Designing a minibinder against a bacterial NIPSNAP family protein

The surface this binder covers spans helices, a loop and a strand of its target, a bacterial NIPSNAP family protein. All structures and binding outcomes here are computed predictions, and none comes from an assay.

Target sequence: MTMLCIIRYEIDPFQRDAFKHYAEQWGRIIPRCGGHLVGYFLPWQGTNYVGWGLIALESLSAYETYQERLRQDPDAQKNFAFAHEKRFISKEERNFVEVVDGTFDIPAMKP

Starting binder, 91 residues: GLTIKDLERIYKRLEKSKDAKAAAREFLDKLEQYARQNPGEESNFRFLYSIMDVAGLVKKAKDPEITERFKAFAKKNAEPFYYYMLVPMLQ

Predicted structure:
Amino acid sequence: MTMLCIIRYEIDPFQRDAFKHYAEQWGRIIPRCGGHLVGYFLPWQGTNYVGWGLIALESLSAYETYQERLRQDPDAQKNFAFAHEKRFISKEERNFVEVVDGTFDIPAMKP
Amino acid sequence: GLTIKDLERIYKRLEKSKDAKAAAREFLDKLEQYARQNPGEESNFRFLYSIMDVAGLVKKAKDPEITERFKAFAKKNAEPFYYYMLVPMLQ
Repeated sequence: MTMLCIIRYEIDPFQRDAFKHYAEQWGRIIPRCGGHLVGYFLPWQGTNYVGWGLIALESLSAYETYQERLRQDPDAQKNFAFAHEKRFISKEERNFVEVVDGTFDIPAMKP
Repeated sequence: GLTIKDLERIYKRLEKSKDAKAAAREFLDKLEQYARQNPGEESNFRFLYSIMDVAGLVKKAKDPEITERFKAFAKKNAEPFYYYMLVPMLQ
């Protein structure tokens, strides 16, 4: 069963660039740990403080393996320490949802 | 009651203490007090930052009793993902 981990962040709007840097690091780290990163999303219109990270996994066991790899990854540890140092995240909510078959398909886009 | 800003101020004082065990015990006392007054703070990253702050003091203290006290506190009060990230840092 394809599952999606949806992370909702509340961030300090005056540290938007710090959150962007944090997300850029996850962009490299998550795929090499086995996560299928859909994307990270910055606030644009609506709120000035809500961001999102979306990671797809093939199964619960794939998610467990992925998490263990993250905990062992030195760059993940550094990125987590960066967030501790800068303190730009005030709240994080992790939601796990089942993907409905046939609704998770993004057409290829050319440059 | 205690606030997150109080915890941050207390940590700034304690991180410079020469008595690492006393500092770790004092900050754990304050964190336990805060948690009792504010149940359900697992998703509050500001509280998580204070838990991470005390992990540094606990590591510096190098005291098994303080370490086990911290682990019990963190297991109860941090989201599981972050708890399992924190435990290796104590070594």

Substitutions always refer to the binder. Each variant is made from and compared with the current lead, initially the starting design.

Binder M52, in helix 3, rests against target F80 and H84. If I introduce M52Y, does predicted binding go down?

Prediction: No, it rises sharply, and M52Y is kept. Tyrosine touches the same residues, and its ring probably suits these aromatic neighbours better.

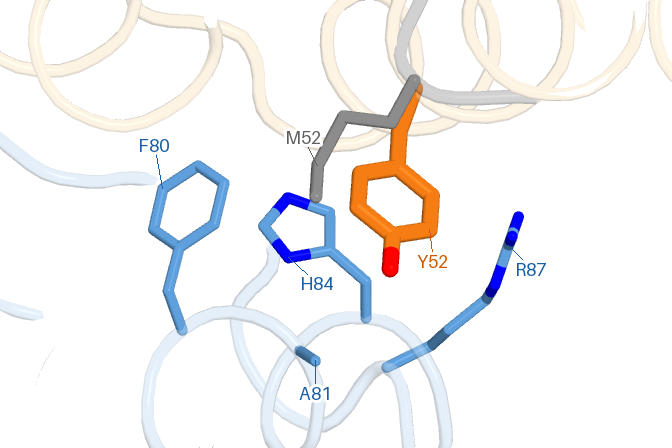
M52Y beside target F80 and H84, with the old side chain gray, the new one orange and target residues blue. Dashes in these pictures mark polar contacts in a single prediction; the text counts only contacts that most of the models share.

Binder V54 has no steady target contact, while P88, in helix 5, touches target R71 and Q77. Does V54L+P88N improve predicted binding, or is it a liability?

Prediction: It improves binding, and both substitutions carry forward. Asparagine hydrogen-bonds to target Q77 and the R71 backbone, while leucine makes no steady contact. Those bonds may explain the gain, but neither substitution is tested alone.

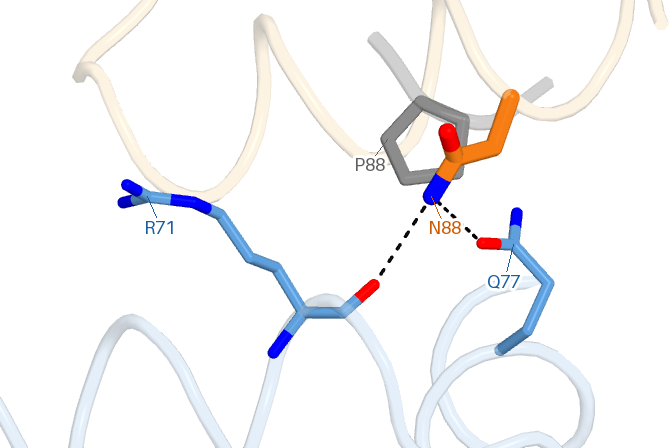
P88N beside target R71 and Q77.

Binder Y52 touches target F80, H84 and E85; binder F81, in helix 5, touches target W26, L70 and R71. Good or bad for predicted binding: Y52H+F81M?

Prediction: Very bad. Histidine retains only target H84, and methionine shifts to target Q67 and F80. Reduced aromatic packing at either site could be responsible.

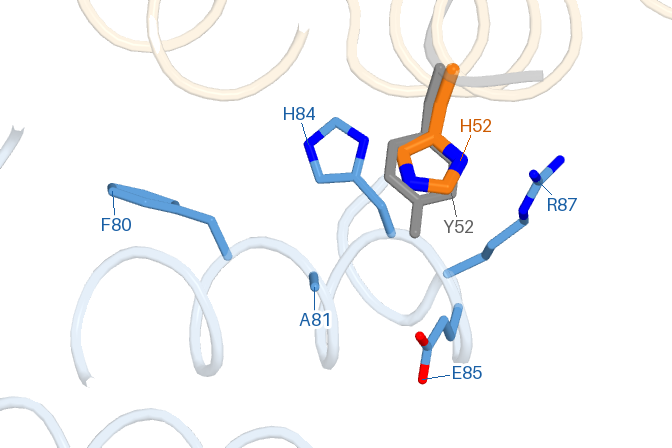
Y52H beside target F80, H84 and E85.

Binder loop residue S43 touches target K91 and pairs backbones with target E92; binder Y84 lies against target R71. How does predicted affinity change with S43T+Y84E?

Prediction: It falls steeply. Glutamate still touches target R71, but threonine loses the backbone hydrogen bond. Its branching may disturb the pairing, though the two effects cannot be separated.

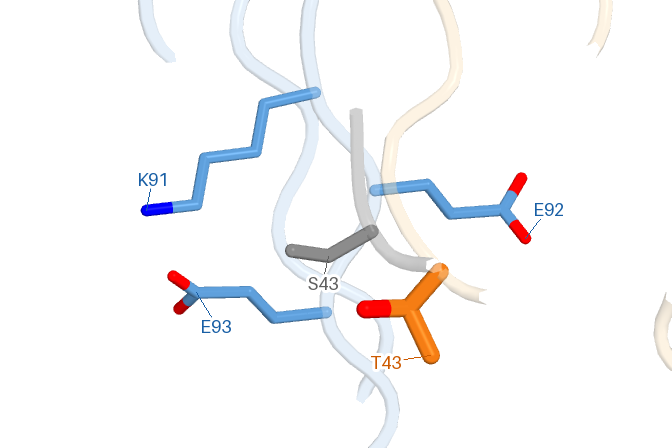
S43T beside target K91, E92 and E93.

Binder Y84 touches target R71, and neighbouring M85 sits among target R71, A76, Q77 and F80. Does Y84H+M85H give stronger predicted binding than the current lead?

Prediction: No, binding weakens greatly. Binder H84 keeps target R71, but binder H85 retains only target Q77 and F80, suggesting a poorer fit.

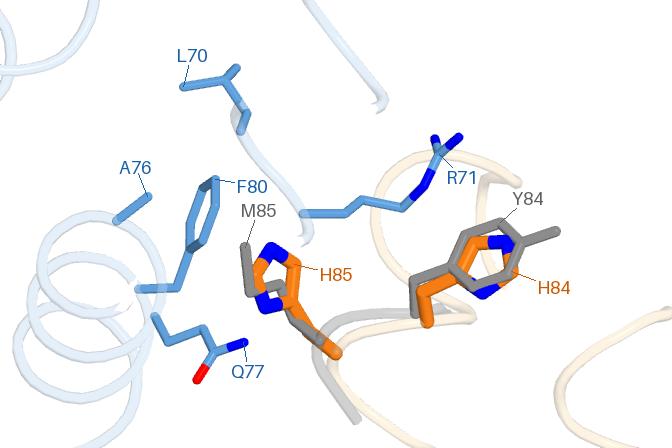
Y84H+M85H beside target R71, A76, Q77 and F80.

Binder S43 lies along target K91 and E92. Would ordering S43D be expected to give me a better binder?

Prediction: No, an equivalent one. Aspartate keeps the backbone pairing and adds contact with target E93, despite their like charges. The pairing seems to matter more than serine itself.

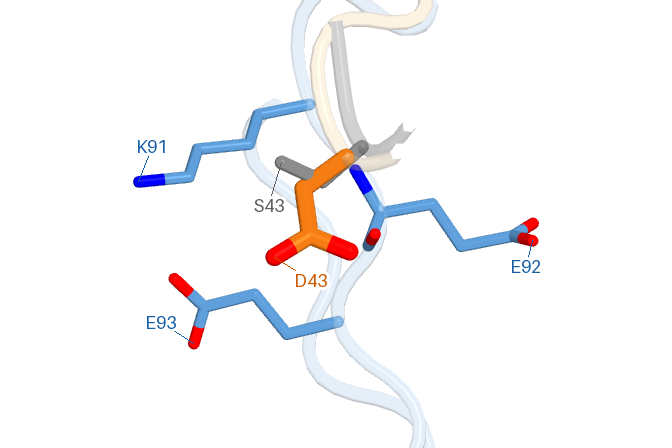
S43D beside target K91, E92 and E93.

Binder M85 contacts target R71, A76, Q77 and F80. If I introduce M85H alone, does predicted binding go down?

Prediction: Yes, it drops sharply. Histidine touches only target F80. A rigid, polar ring probably cannot fill this space as flexible, nonpolar methionine does.

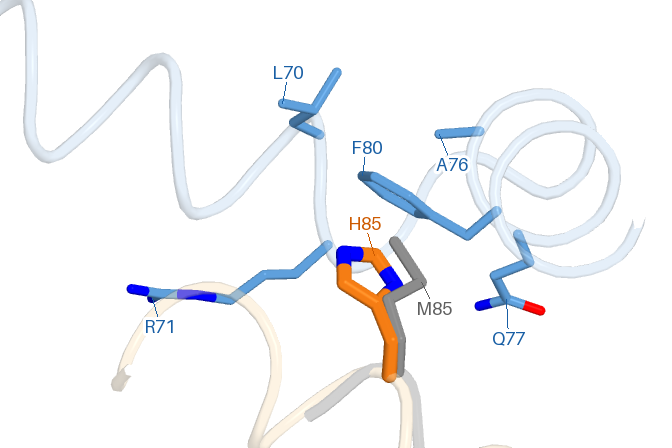
M85H beside target R71, A76, Q77 and F80.

Binder Y84 leans on target R71. Does Y84A improve predicted binding, or is it a liability?

Prediction: Neither; it's neutral. Alanine still touches that arginine, so the tyrosine ring appears dispensable.

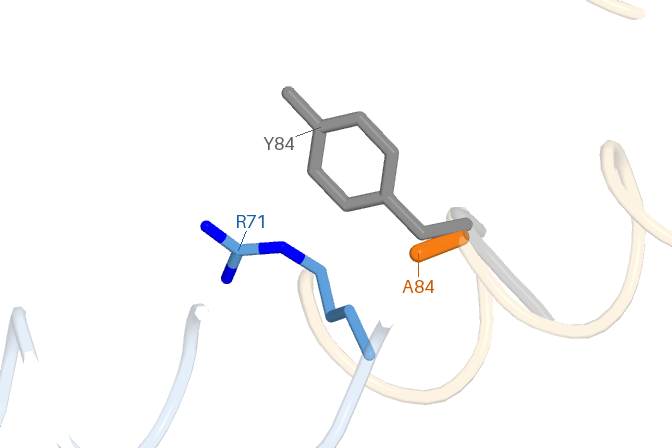
Y84A beside target R71.

Binder S50, in helix 3, makes no lasting target contact. Good or bad for predicted binding: S50Q?

Prediction: Good, and S50Q joins the current lead. Glutamine only grazes target R87, but binder R46, L48 and Y52 gain contacts with target S90, F80 and A81, respectively. Other contacts disappear, so the cause is unclear and may be indirect.

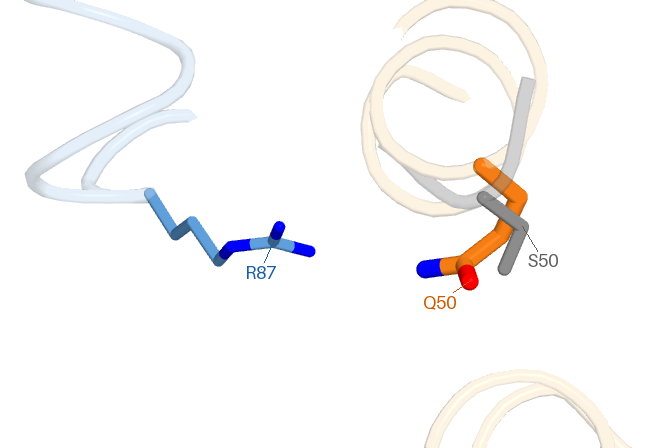
S50Q beside target R87.

Binder Y49, in helix 3, touches target H84, R87 and I89 and hydrogen-bonds to the target backbone at F88 and I89; binder Y84 meets target R71. What happens to predicted affinity with Y49E+Y84E?

Prediction: It plummets, and no reliable bound arrangement emerges. Burying a charge at position 49 may be costly, but either glutamate could contribute.

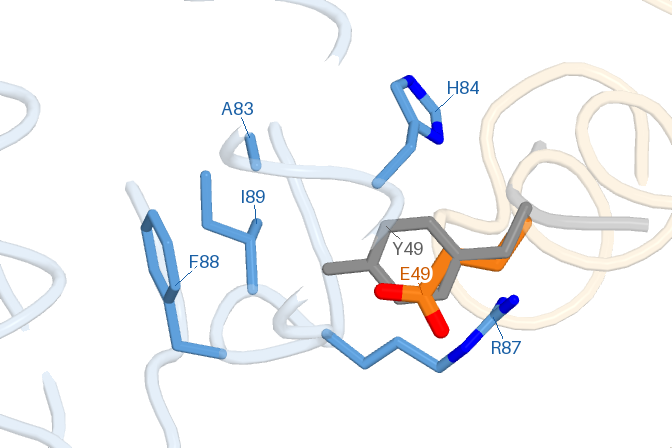
Y49E beside target H84, R87, F88 and I89.

Binder loop residue N44 brushes target S90, while binder M85 nestles among target R71, A76, Q77 and F80. Does N44Y+M85T bring stronger predicted binding?

Prediction: No, much weaker binding, with the binder's placement uncertain. Threonine may be too short to replace methionine, though the added tyrosine could also interfere.

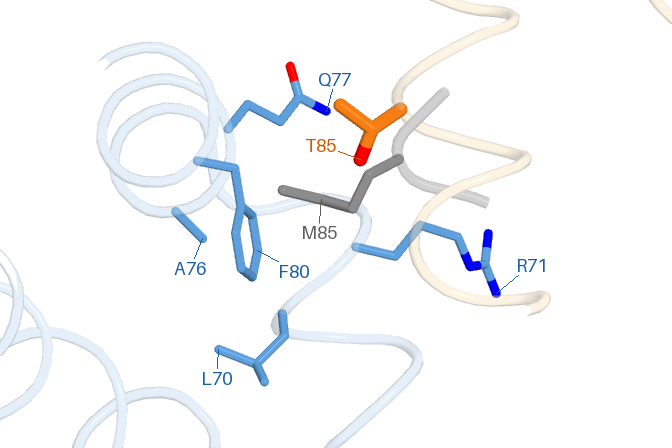
M85T beside target R71, A76, Q77 and F80.

Binder S43 pairs with target E92, and binder F81 sits against target W26, Q67, L70 and R71. Should I expect a better binder from ordering S43Y+F81A?

Prediction: No, a far worse one that cannot be placed confidently. Alanine could leave a hydrophobic gap, or tyrosine could crowd the strand.

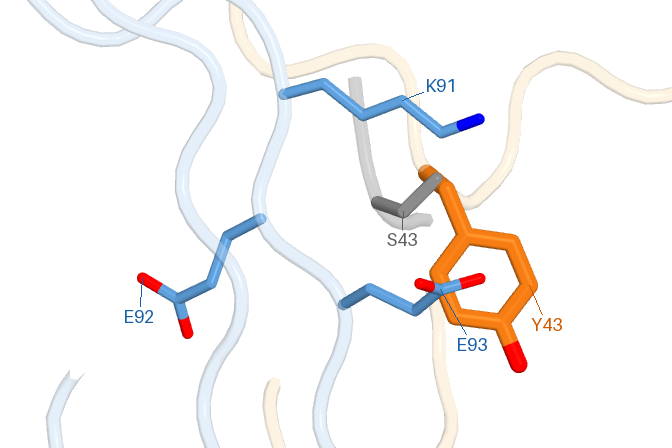
S43Y beside target K91, E92 and E93.

Binder F81 covers the patch around target W26 and L70. If I introduce F81Y, does predicted binding go down?

Prediction: Yes, steeply, leaving no dependable contacts to inspect. Tyrosine adds only a hydroxyl, which suggests little room for extra bulk or polarity.

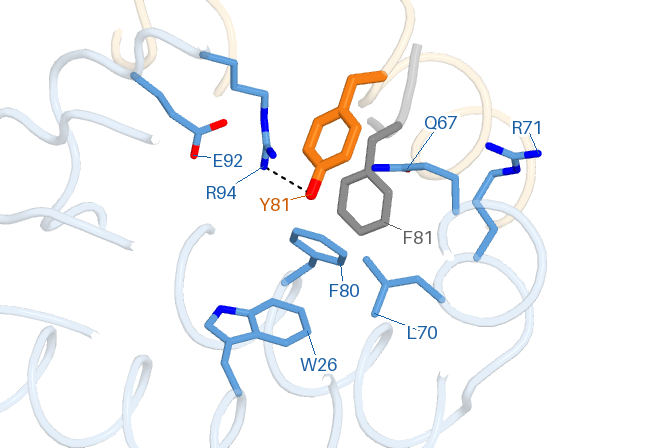
F81Y beside target W26, Q67, L70 and R71.

The same phenylalanine also meets target Q67 and R71. Does F81E improve predicted binding, or is it a liability?

Prediction: It's a major liability. Glutamate leaves that patch and forms a salt bridge with target R94, close to the negatively charged target E92. The bridge apparently cannot repay the lost packing.

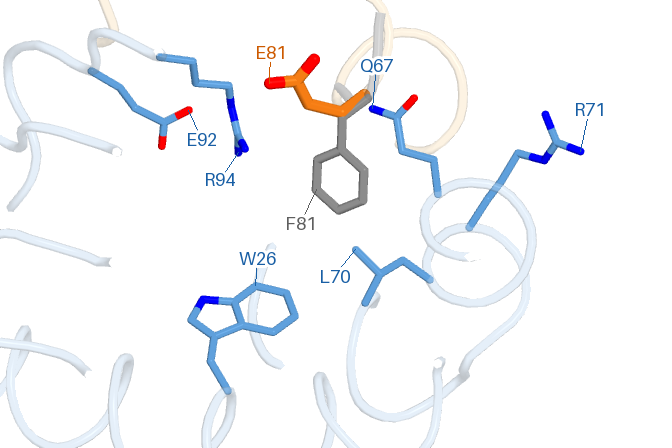
F81E beside target W26, L70, E92 and R94.

Binder E8, in helix 1, only just reaches target R87. Good or bad for predicted binding: E8K?

Prediction: Bad. Lysine makes no steady target contact. Losing glutamate's attraction to the arginine may matter, though the contacts offer little evidence.

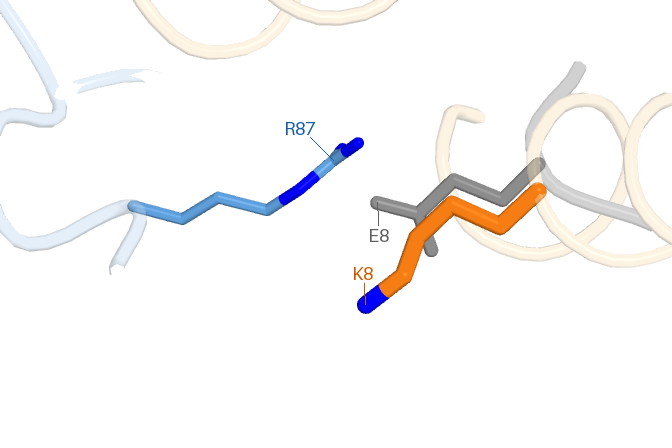
E8K beside target R87.

Binder F45, in helix 3, lies across target I89, S90 and E92 and pairs backbones with that serine. How does predicted affinity respond to F45L?

Prediction: It falls sharply. Leucine keeps the backbone hydrogen bond but loses packing against target S90, and binder L48 loses target F80. The broad ring probably seats the helix better.

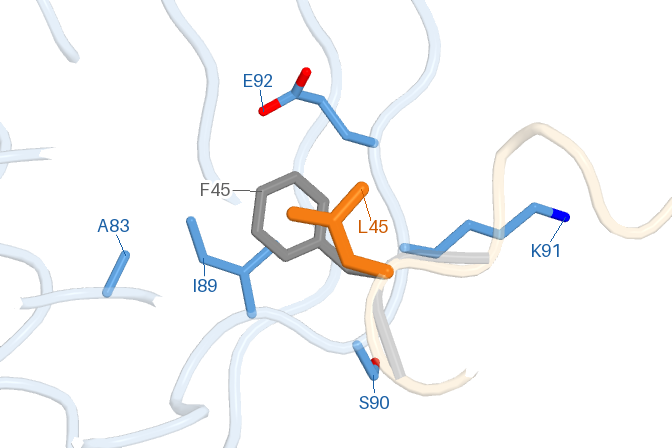
F45L beside target I89, S90 and E92.

Binder Y49 contacts target H84, R87 and I89 and hydrogen-bonds to the target loop's backbone. Does Y49M give stronger predicted binding than the current lead?

Prediction: No, about the same. Methionine loses the hydrogen bonds but still touches target H84 and R87, while binder F45 gains target A83 and K91. Packing apparently suffices here.

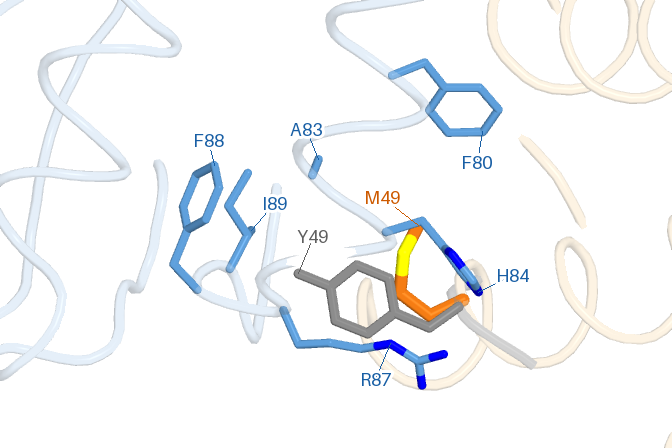
Y49M beside target H84, R87, F88 and I89.

Binder E8 has only marginal contact with target R87. Would ordering E8L be expected to give me a better binder?

Prediction: No, a much worse one, with no convincing placement. Since neutral leucine also hurts, repulsion alone cannot account for this position's sensitivity, and the contacts do not explain so large a loss.

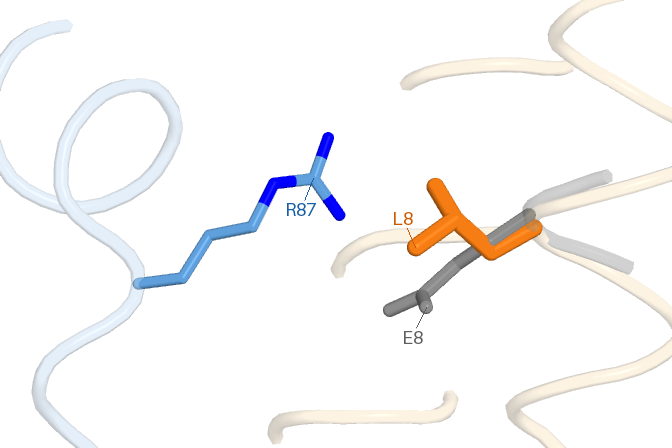
E8L beside target R87.

The best design overall is M52Y+V54L+P88N+S50Q, predicted to bind far better than the start through a confidently modelled interface.

Final sequence: GLTIKDLERIYKRLEKSKDAKAAAREFLDKLEQYARQNPGEESNFRFLYQIYDLAGLVKKAKDPEITERFKAFAKKNAEPFYYYMLVNMLQ

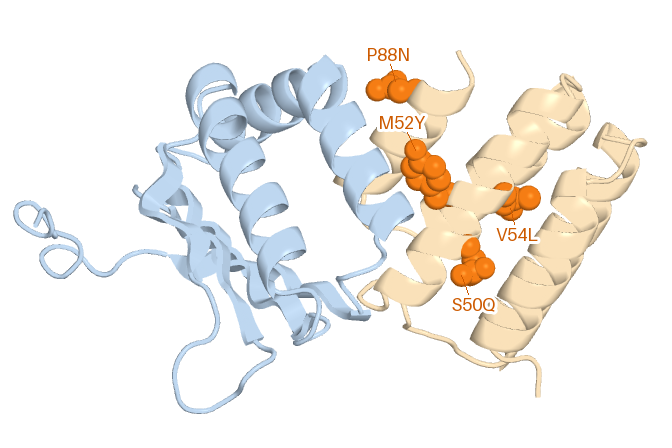
The final complex, with the target pale blue, the binder pale orange and the side chains of M52Y+V54L+P88N+S50Q as orange spheres.

What does this target want from a binder? The predictions favor well-fitted aromatic and nonpolar side chains: binder F45 on the target strand, Y52 against target F80 and H84, F81 against target W26 and L70, and M85 between target R71 and F80. They also favor backbone pairing from binder positions 43 and 45, glutamate at 8, glutamine at 50, and L54 together with N88.

In these models, binder position 43 accepts serine or aspartate, 49 tyrosine or methionine, and 84 tyrosine or alanine. The predictions argue against leucine at 45, tyrosine or glutamate at 81, histidine at 85, and lysine or leucine at 8.